# Designing a minibinder against Peptidase E from Marinimicrobia

The target was Peptidase E from a Marinimicrobia bacterium; the sequence used may be a single domain of the protein. The binder was a 68-residue minibinder. All structures here were modelled, and wherever this page speaks of better or worse binding it reports a calculation, not a measurement.

Target sequence: MMEKFIIRRFLLMGIIPSLVFAHPFHVSITTFQMNPVSNNIEITLKLFSDDLEDAIHHEGLQPINLGSKNENIKSDSLIFRYLSTHLKILLDQKKYKFNWVGKEIELDITWCYLEIEDVNMFSKGIITNSIFIADYQDQLNISHFYKGKQMETLMHHKDEISGTIFFNEGDNK

Starting design: DMKLSSENWEIIKKAESILQRYVKENPGELDEEEFLKKIKEFAKDQNADPEFAQYLLALMKFLLKEFL

Folding the sequences together gives this model.
């Protein structure tokens, strides 16, 4: 009798641990914040650390071992190279260059911080975001853009990696 | 990894539009249970199979948290 109960619990526990390690979805979130004081765009990326590790490995770059004692000394430059390849922003037809600011690793999330300096006034943006799309068929990239009171959201996936935003100067008449 | 058909992507796109409208119409007053109820009803209206409906709810919950 006790052995039958143990076997039933063991089978149930074996299934449950397998489900715990699976990603429910592959998602990235990128936030662009226009800073009207500095004229910089501040960029925050929320990335699953294991997805980032896999993506850099799949592109033939060196393993980075995020958050471990053996983290690659060039992890920042490898990450920045990857992000610069897969993220592009055009503001009124001008392509802007990214600067690396830093990263923070919080459990299963790697936060990456980029910026664009000295941005001219703009009324139209085209954002291309192909982060992790080559690695996962179900990859969904969400881009949020904050400018003044306006917040816009784009959805990027394998069939549509670019999106367009039109920015208002406001209704100050 | 979820295998997503073209129909699934269209449903996700519509659900994300529902999220954006909900956020715009309820500034400072977002209710997770109310929103997820809307997504459950939407998934049922789309005849989403149970596995995809569960995936969609988890995804929309994750996306809503960015605004809470």
């Amino acid at each position: 009798m006790m052995e039958k109960f143990i076997i039933r619990r063991f089978l149930l526990m074996g299934i449950i641990p397998s489900l715990v390690f699976a990603h429910p979805f592959h998602v990235s979130i990128t936030t662009f914040q226009m800073n009207p004081v500095s004229n910089n765009i501040e960029i925050t990326l929320k990335l699953f650390s294991d997805d980032l590790e896999d993506a850099i490995h799949h592109e033939g770059l060196q393993p980075i071992n995020l958050g471990s004692k053996n983290e690659n000394i060039k992890s920042d430059s490898l990450i920045f190279r990857y992000l610069s390849t897969h993220l592009k922003i055009l503001l009124d037809q001008k392509k802007y260059k990214f600067n690396w600011v830093g990263k923070e690793i919080e459990l299963d999330i790697t936060w990456c911080y980029l910026e664009i300096e000295d941005v001219n006034m703009f009324s139209k943006g085209i954002i291309t975001n192909s982060i992790f799309i080559a690695d996962y068929q179900d990859q969904l990239n969400i881009s949020h853009f904050y400018k003044g009171k306006q917040m816009e959201t784009l959805m990027h996936h394998k069939d549509e990696i670019s999106g367009t935003i039109f920015f208002n100067e406001g209704d100050n008449k | 990894d979820m295998k997503l058909s073209s129909e699934n992507w269209e449903i996700i796109k519509k659900a994300e539009s529902i999220l954006q409208r909900y956020v715009k119409e309820n500034p400072g007053e977002l209710d997770e249970e109310e929103f997820l109820k809307k997504i459950k009803e939407f998934a049922k209206d789309q005849n989403a199979d149970p596995e995809f409906a569960q995936y969609l709810l988890a995804l929309m919950k994750f996306l809503l948290k960015e605004f809470l």

## The target site

The site combined a greasy strand surface with polar and charged patches. Val27, Ile29, Phe48, Leu140, Ile142, Met151 and Met155 of the target supplied most of the hydrophobic area, with Phe25 beside them in a loop. Lys46 brought a positive charge to the strands, and Asp138 a negative one to a neighbouring loop. His26, His144, Thr153 and His157 added further polar character.

The starting design met this surface with its N-terminal segment, helix 1 and helix 3. It served as the first reference, meaning the best design so far. Each mutant was compared with the current reference and replaced it only if predicted to be better.

## Helix 3 centre and helix 1

The first mutant carried leucine 59 to tryptophan, in helix 3. Leu59 rested against Phe25, Val27 and Leu140 of the target, a wholly hydrophobic setting. Predicted binding was reduced, and the reference stayed in place. Trp59 touched the same three target residues, but the whole binder settled in a shifted position. Binder Lys13 gained a salt bridge with target Asp159, while binder Ile12 lost its contact with Met155 and the backbone hydrogen bond from binder Met2 to Asp138 disappeared. The larger side chain was probably hard to fit without disturbing its surroundings.

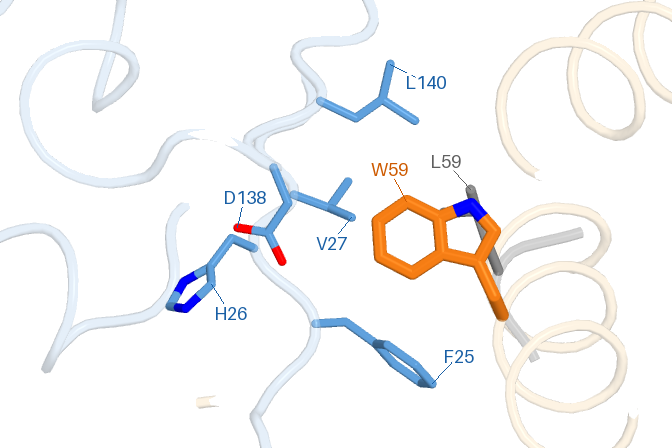
Close-up of leucine 59 to tryptophan, with the old side chain in gray, the new one in orange and target residues Phe25, His26, Val27, Asp138 and Leu140 in blue. The close-ups each come from a single predicted structure, whose polar contacts are dashed; the discussion ignores those that don't recur across predictions.

Next came glutamine 20 to tyrosine, on helix 1. Gln20 sat at the margin of the interface, making only slight contact with target Met151 and Thr153. The mutant was predicted to bind more weakly, so it was not carried forward. Tyr20 kept a marginal contact with Thr153 and none with Met151. An aromatic ring brought no additional contact here, though such small differences do not really explain the result.

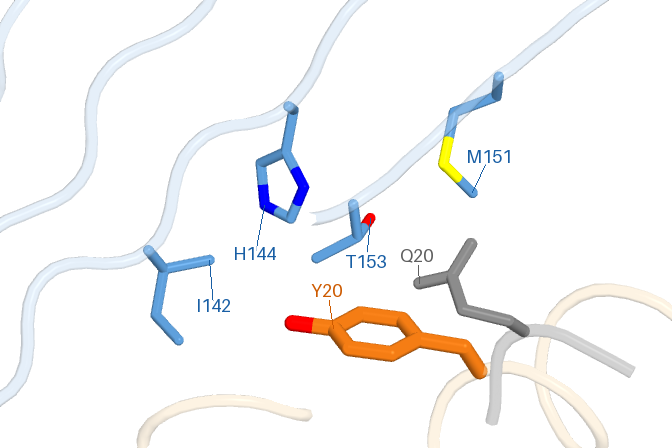
Close-up of glutamine 20 to tyrosine near target residues Ile142, His144, Met151 and Thr153.

## The C-terminal end of helix 3

Phenylalanine 67 to glutamine changed the second-to-last residue of the binder. Phe67 made light contact with target His144 and Tyr146. Predicted binding was unchanged, and the reference was retained. Gln67 still grazed His144 but no longer reached Tyr146, and the neighbouring binder residue Phe62 lost its contact with Ile29. The original ring was probably contributing little, given how lightly it touched the target.

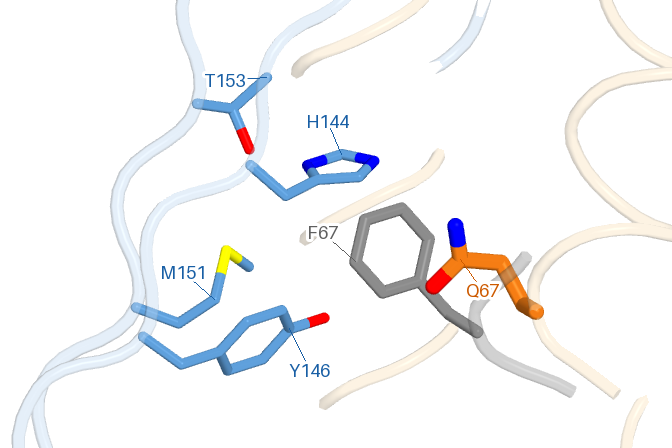
Close-up of phenylalanine 67 to glutamine near target residues His144, Tyr146, Met151 and Thr153.

One position earlier, the substitution was glutamate 66 to alanine. Glu66 lay against target Ile29 and formed a salt bridge with target Lys46. The modelled interface deteriorated greatly, and the reference was kept. Ala66 made only faint contact with Ile29 and Lys46, and the backbone hydrogen bond from binder Met2 to Asp138 was also lost. The likely reason is that alanine has no charge to offer the lysine.

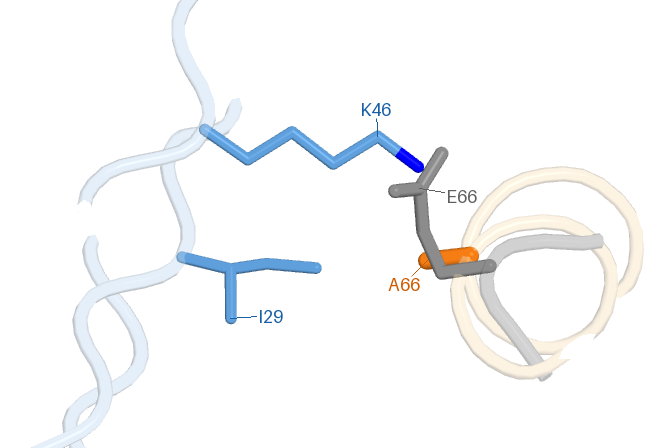
Close-up of glutamate 66 to alanine, with the old binder laid onto the new pose and target residues Ile29 and Lys46 shown.

A double mutant combined phenylalanine 62 to alanine with phenylalanine 67 to isoleucine, both on helix 3. Phe62 was the broadest hydrophobic contact in the reference, covering target Phe25, Val27, Ile29, Lys46 and Phe48, whereas Phe67 only skimmed His144 and Tyr146. The predicted effect was strongly negative, and the double mutant was dropped. The model could not place it reliably on the target, so no new contacts can be described. Loss of the large side chain at 62 is a plausible cause, but the pair was not separated here.

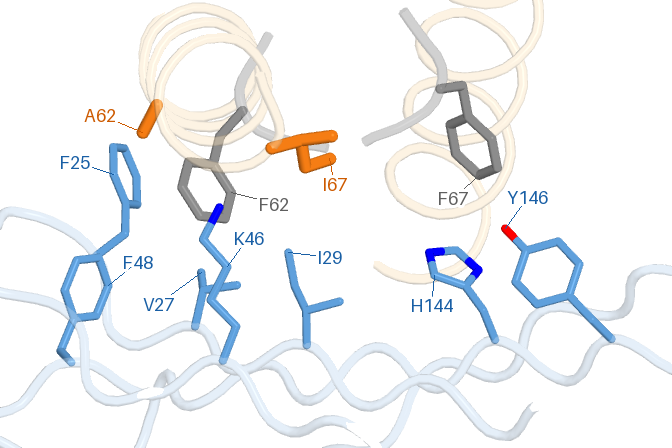
Close-up of phenylalanine 62 to alanine and phenylalanine 67 to isoleucine near target residues Phe25, Val27, Ile29, Lys46, Phe48, His144 and Tyr146.

Position 66 was then tested with glutamate 66 to methionine. The reference still had Glu66 against target Ile29 and paired with target Lys46. The calculation disfavored this mutant, and the reference did not change. Met66 kept the contact with Ile29 but had no salt bridge to Lys46. Elsewhere, binder Gln20 gained a hydrogen bond to His144, while binder Leu59 lost Leu140 and binder Phe62 lost Ile29. As with alanine, the missing negative charge is the probable reason; methionine could replace the hydrophobic contact but not the ionic one.

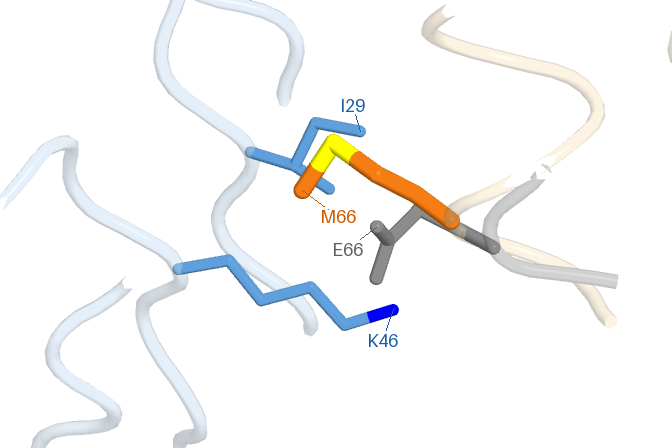
Close-up of glutamate 66 to methionine, with the old binder laid onto the new pose and target residues Ile29 and Lys46 shown.

## The loop before helix 3 and the face of helix 1

Another double mutant paired aspartate 49 to serine, in the loop, with glutamine 54 to lysine, near the start of helix 3. Neither Asp49 nor Gln54 had a lasting contact with the target. The calculation found no meaningful difference in binding, and the reference stayed as it was. Ser49 and Lys54 made no steady contact either. The simplest reading is that both positions lay outside the working interface, so even a change of charge had little to act on.

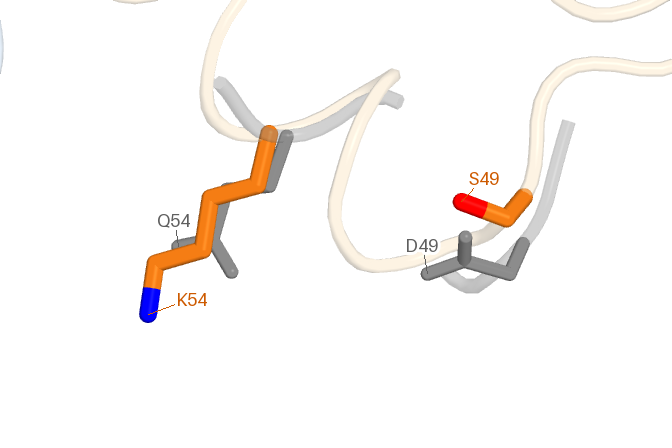
Close-up of aspartate 49 to serine and glutamine 54 to lysine, with no target residue close enough to be drawn.

On helix 1, isoleucine 12 to methionine exchanged one hydrophobic side chain for another. Ile12 lay against target Met155. The mutant was predicted to bind much more weakly, and the reference was kept. Met12 retained Met155 and added Leu140, but the backbone hydrogen bond from binder Met2 to Asp138 was gone. Methionine's greater flexibility may have counted against it, yet the contacts alone do not account for so large a drop.

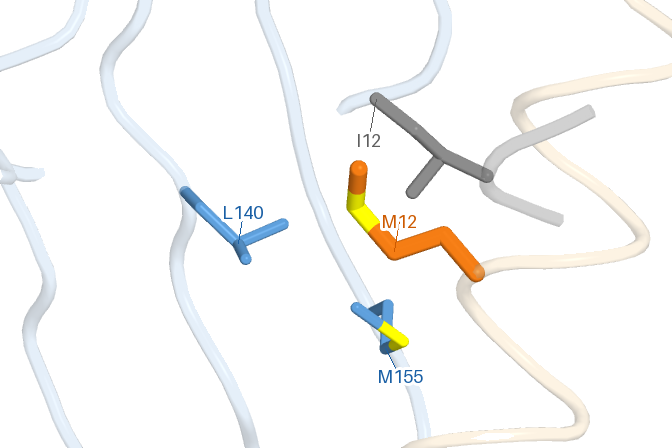
Close-up of isoleucine 12 to methionine near target residues Leu140 and Met155.

Glutamine 20 to asparagine returned to the margin of helix 1. In the reference, Gln20 lightly touched target Met151 and Thr153. Predicted binding was improved, and this mutant became the new reference. Asn20 made only a slight contact with Thr153 and lost the one with Met151. It was a shorter polar side chain in a place where the larger tyrosine had been disfavored, so compactness may suit this edge, but the contacts do not show where the gain came from.

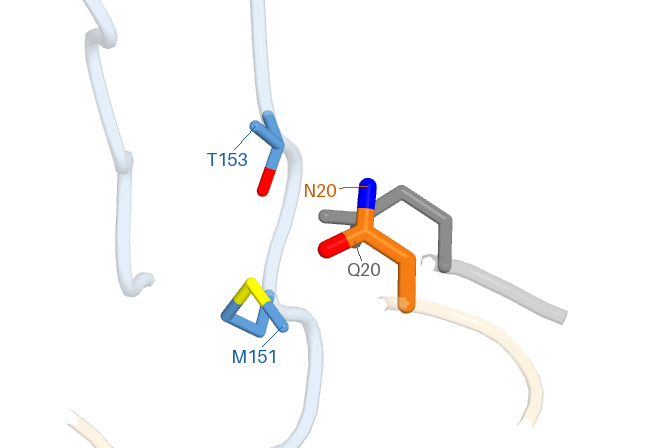
Close-up of glutamine 20 to asparagine near target residues Met151 and Thr153.

The following double mutant joined asparagine 20 to glutamine, restoring the original residue, with alanine 58 to asparagine on helix 3. Asn20 lightly touched target Thr153, and Ala58 rested against target Phe25. The pair was predicted to bind more weakly, leaving the Asn20 design as the reference. Gln20 made faint contacts with His144, Met151 and Thr153, and Asn58 still met Phe25. Undoing the favorable change at 20 could explain the loss by itself, so the effect of a polar residue at 58 remained unclear.

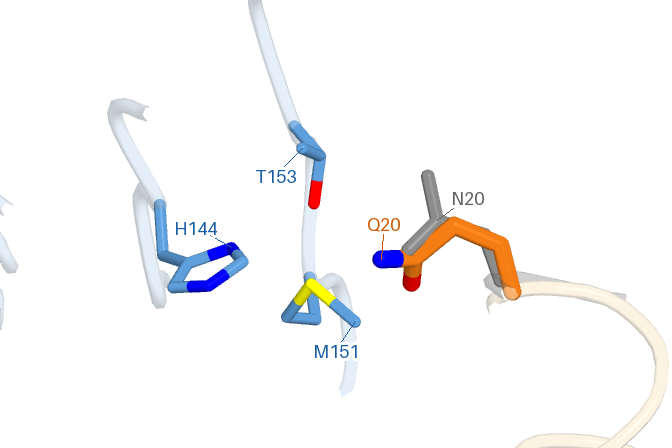
Close-up of asparagine 20 to glutamine near target residues His144, Met151 and Thr153.

## The N-terminal segment and its neighbour on helix 3

Aspartate 1 to glutamate altered the first residue of the binder. Asp1 formed a hydrogen bond with target His26 but also placed its negative charge close to that of target Asp138. The predicted effect was neutral, and the reference was not replaced. Glu1 exchanged the His26 bond for one to the backbone of Gln137 and lay against Asp138, while binder Lys13 gained a salt bridge with Glu160 of the target. The unfavorable closeness of like charges remained, which may be why the new contacts brought no net gain.

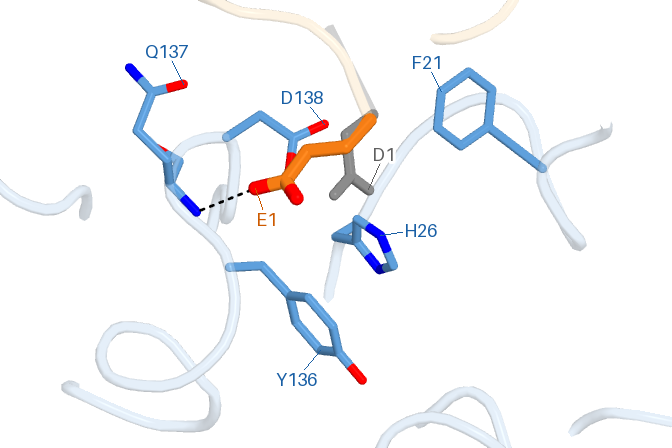
Close-up of aspartate 1 to glutamate near target residues Phe21, His26, Tyr136, Gln137 and Asp138.

A further double mutant combined aspartate 1 to serine with leucine 59 to isoleucine. Asp1 had the same His26 bond and the same nearby Asp138 charge, and Leu59 in this reference touched target Phe25 and Leu140. The modelled interface improved greatly, and the double mutant became the new reference. Ser1 formed hydrogen bonds with both His26 and Asp138, and Ile59 contacted Phe25 and Val27. Binder Lys24 gained a hydrogen bond to the backbone of Met151, and binder Tyr55 gained one to Asp138. Replacing a negative charge beside Asp138 with a neutral polar group probably helped, but the two substitutions were never tested apart, so their shares are unknown.

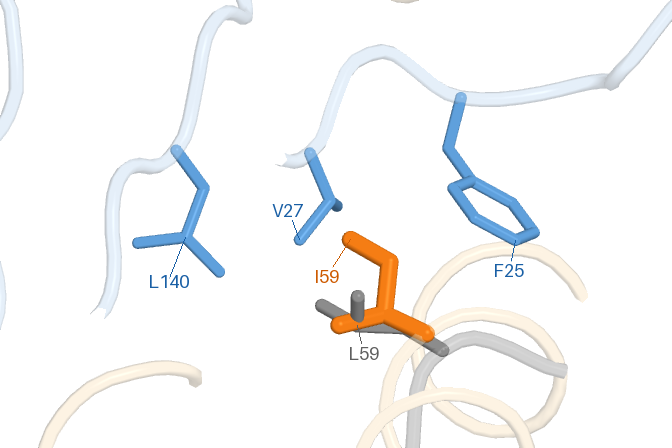
Close-up of leucine 59 to isoleucine near target residues Phe25, Val27 and Leu140.

## Helix 3 against the hydrophobic strands

Phenylalanine 62 to aspartate placed a charge at the centre of the helix 3 contact. Phe62 covered target Phe25, Val27, Ile29, Lys46 and Phe48. This substitution was strongly disfavored by the calculation, and the reference was kept. The model gave no dependable placement of the mutant, so Asp62 has no contacts to report. A small, charged side chain is a poor match for a mostly hydrophobic pocket, and the nearby Lys46 evidently did not compensate.

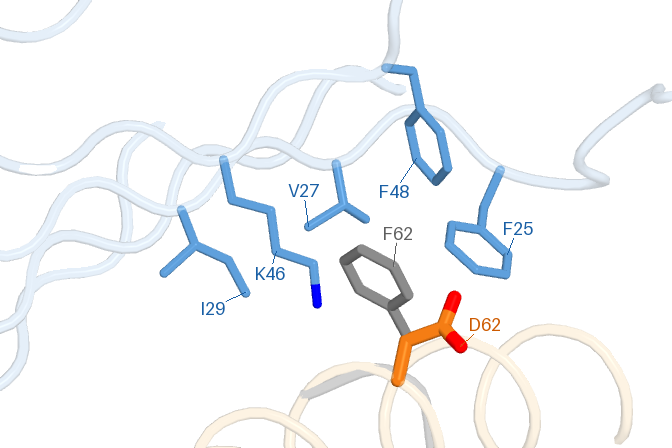
Close-up of phenylalanine 62 to aspartate, laid onto the earlier design's pose, near target residues Phe25, Val27, Ile29, Lys46 and Phe48.

Tyrosine 55 to isoleucine was tested together with phenylalanine 67 to methionine. Tyr55 lay against target Phe25 and formed a hydrogen bond with target Asp138; Phe67 touched target His144. The double mutant was predicted to bind far more weakly, and the reference stood. It could not be placed with confidence, so its contacts are unknown. Isoleucine cannot form the side-chain hydrogen bond that tyrosine made, which may have contributed, although the change at 67 was not isolated.

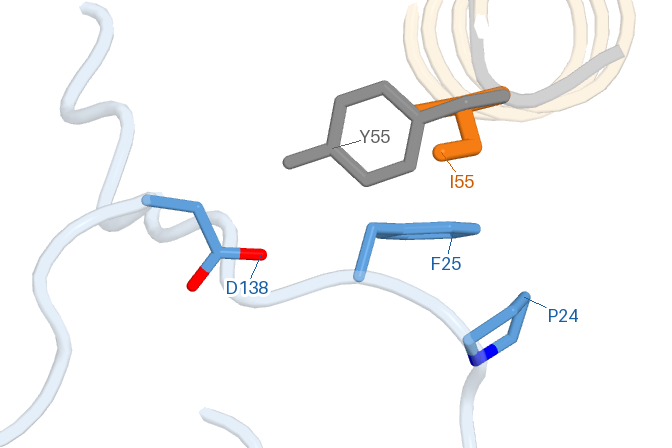
Close-up of tyrosine 55 to isoleucine, laid onto the earlier design's pose, near target residues Pro24, Phe25 and Asp138.

Alanine 58 to phenylalanine was combined with phenylalanine 67 to histidine. Ala58 sat against target Phe25, and Phe67 met target His144. The predicted effect was negative by a wide margin, and the reference was retained. Phe58 reached both Phe25 and Phe48, but His67 had no steady contact. Binder Met2, Leu4 and Trp9 all lost contacts with Asp138, despite gains by binder Glu16 to Thr153 and Met155. The bulk of Phe58 may have disturbed the fit, but the pair leaves the blame undivided.

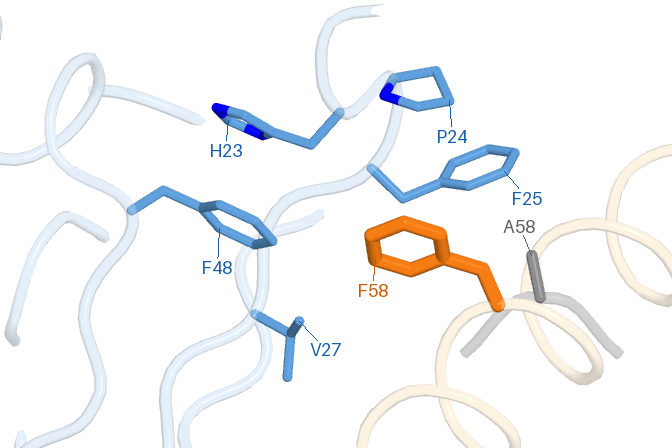
Close-up of alanine 58 to phenylalanine near target residues His23, Pro24, Phe25, Val27 and Phe48.

## The best design

The best design was the reference carrying Ser1, Asn20 and Ile59. It was predicted to bind far more tightly than the starting design, and its modelled interface was confident.

Final design: SMKLSSENWEIIKKAESILNRYVKENPGELDEEEFLKKIKEFAKDQNADPEFAQYLLAIMKFLLKEFL

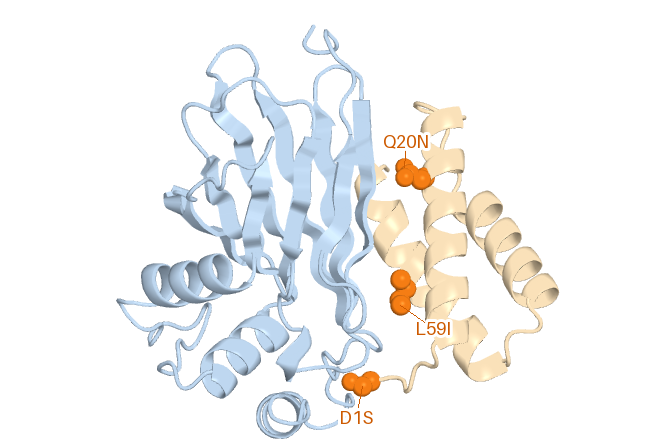
The whole final complex, with the target in pale blue, the binder in pale orange and the side chains that differ from the start as orange spheres.

## What this target wants from a binder

The predictions favored a large aromatic residue at binder position 62, facing Phe25, Val27, Ile29, Lys46 and Phe48 of the target. Aspartate there was strongly disfavored on its own, and alanine failed in a pair. Position 66 called for a negative charge to partner Lys46: neither alanine nor methionine was an adequate substitute for glutamate.

Around Phe25, the predictions favored keeping Tyr55 and the small Ala58, though alternatives at both were tried only in combinations. At 59, isoleucine belonged to a successful pair, while the bulkier tryptophan was disfavored. On helix 1, Ile12 was much preferred to methionine against Met155, and asparagine at 20 was preferred to glutamine or tyrosine, for reasons the contacts leave open.

Near Asp138, a neutral polar residue at position 1 looked more promising than a negative one, but serine's benefit was never separated from that of Ile59. Position 67 tolerated glutamine in the original background; its other replacements were tested only in pairs. Positions 49 and 54 appeared free to vary, at least for the changes tried together. Overall, the predictions advise against putting charge into the hydrophobic centre, removing the partner of Lys46, or adding bulk where the fit is already close.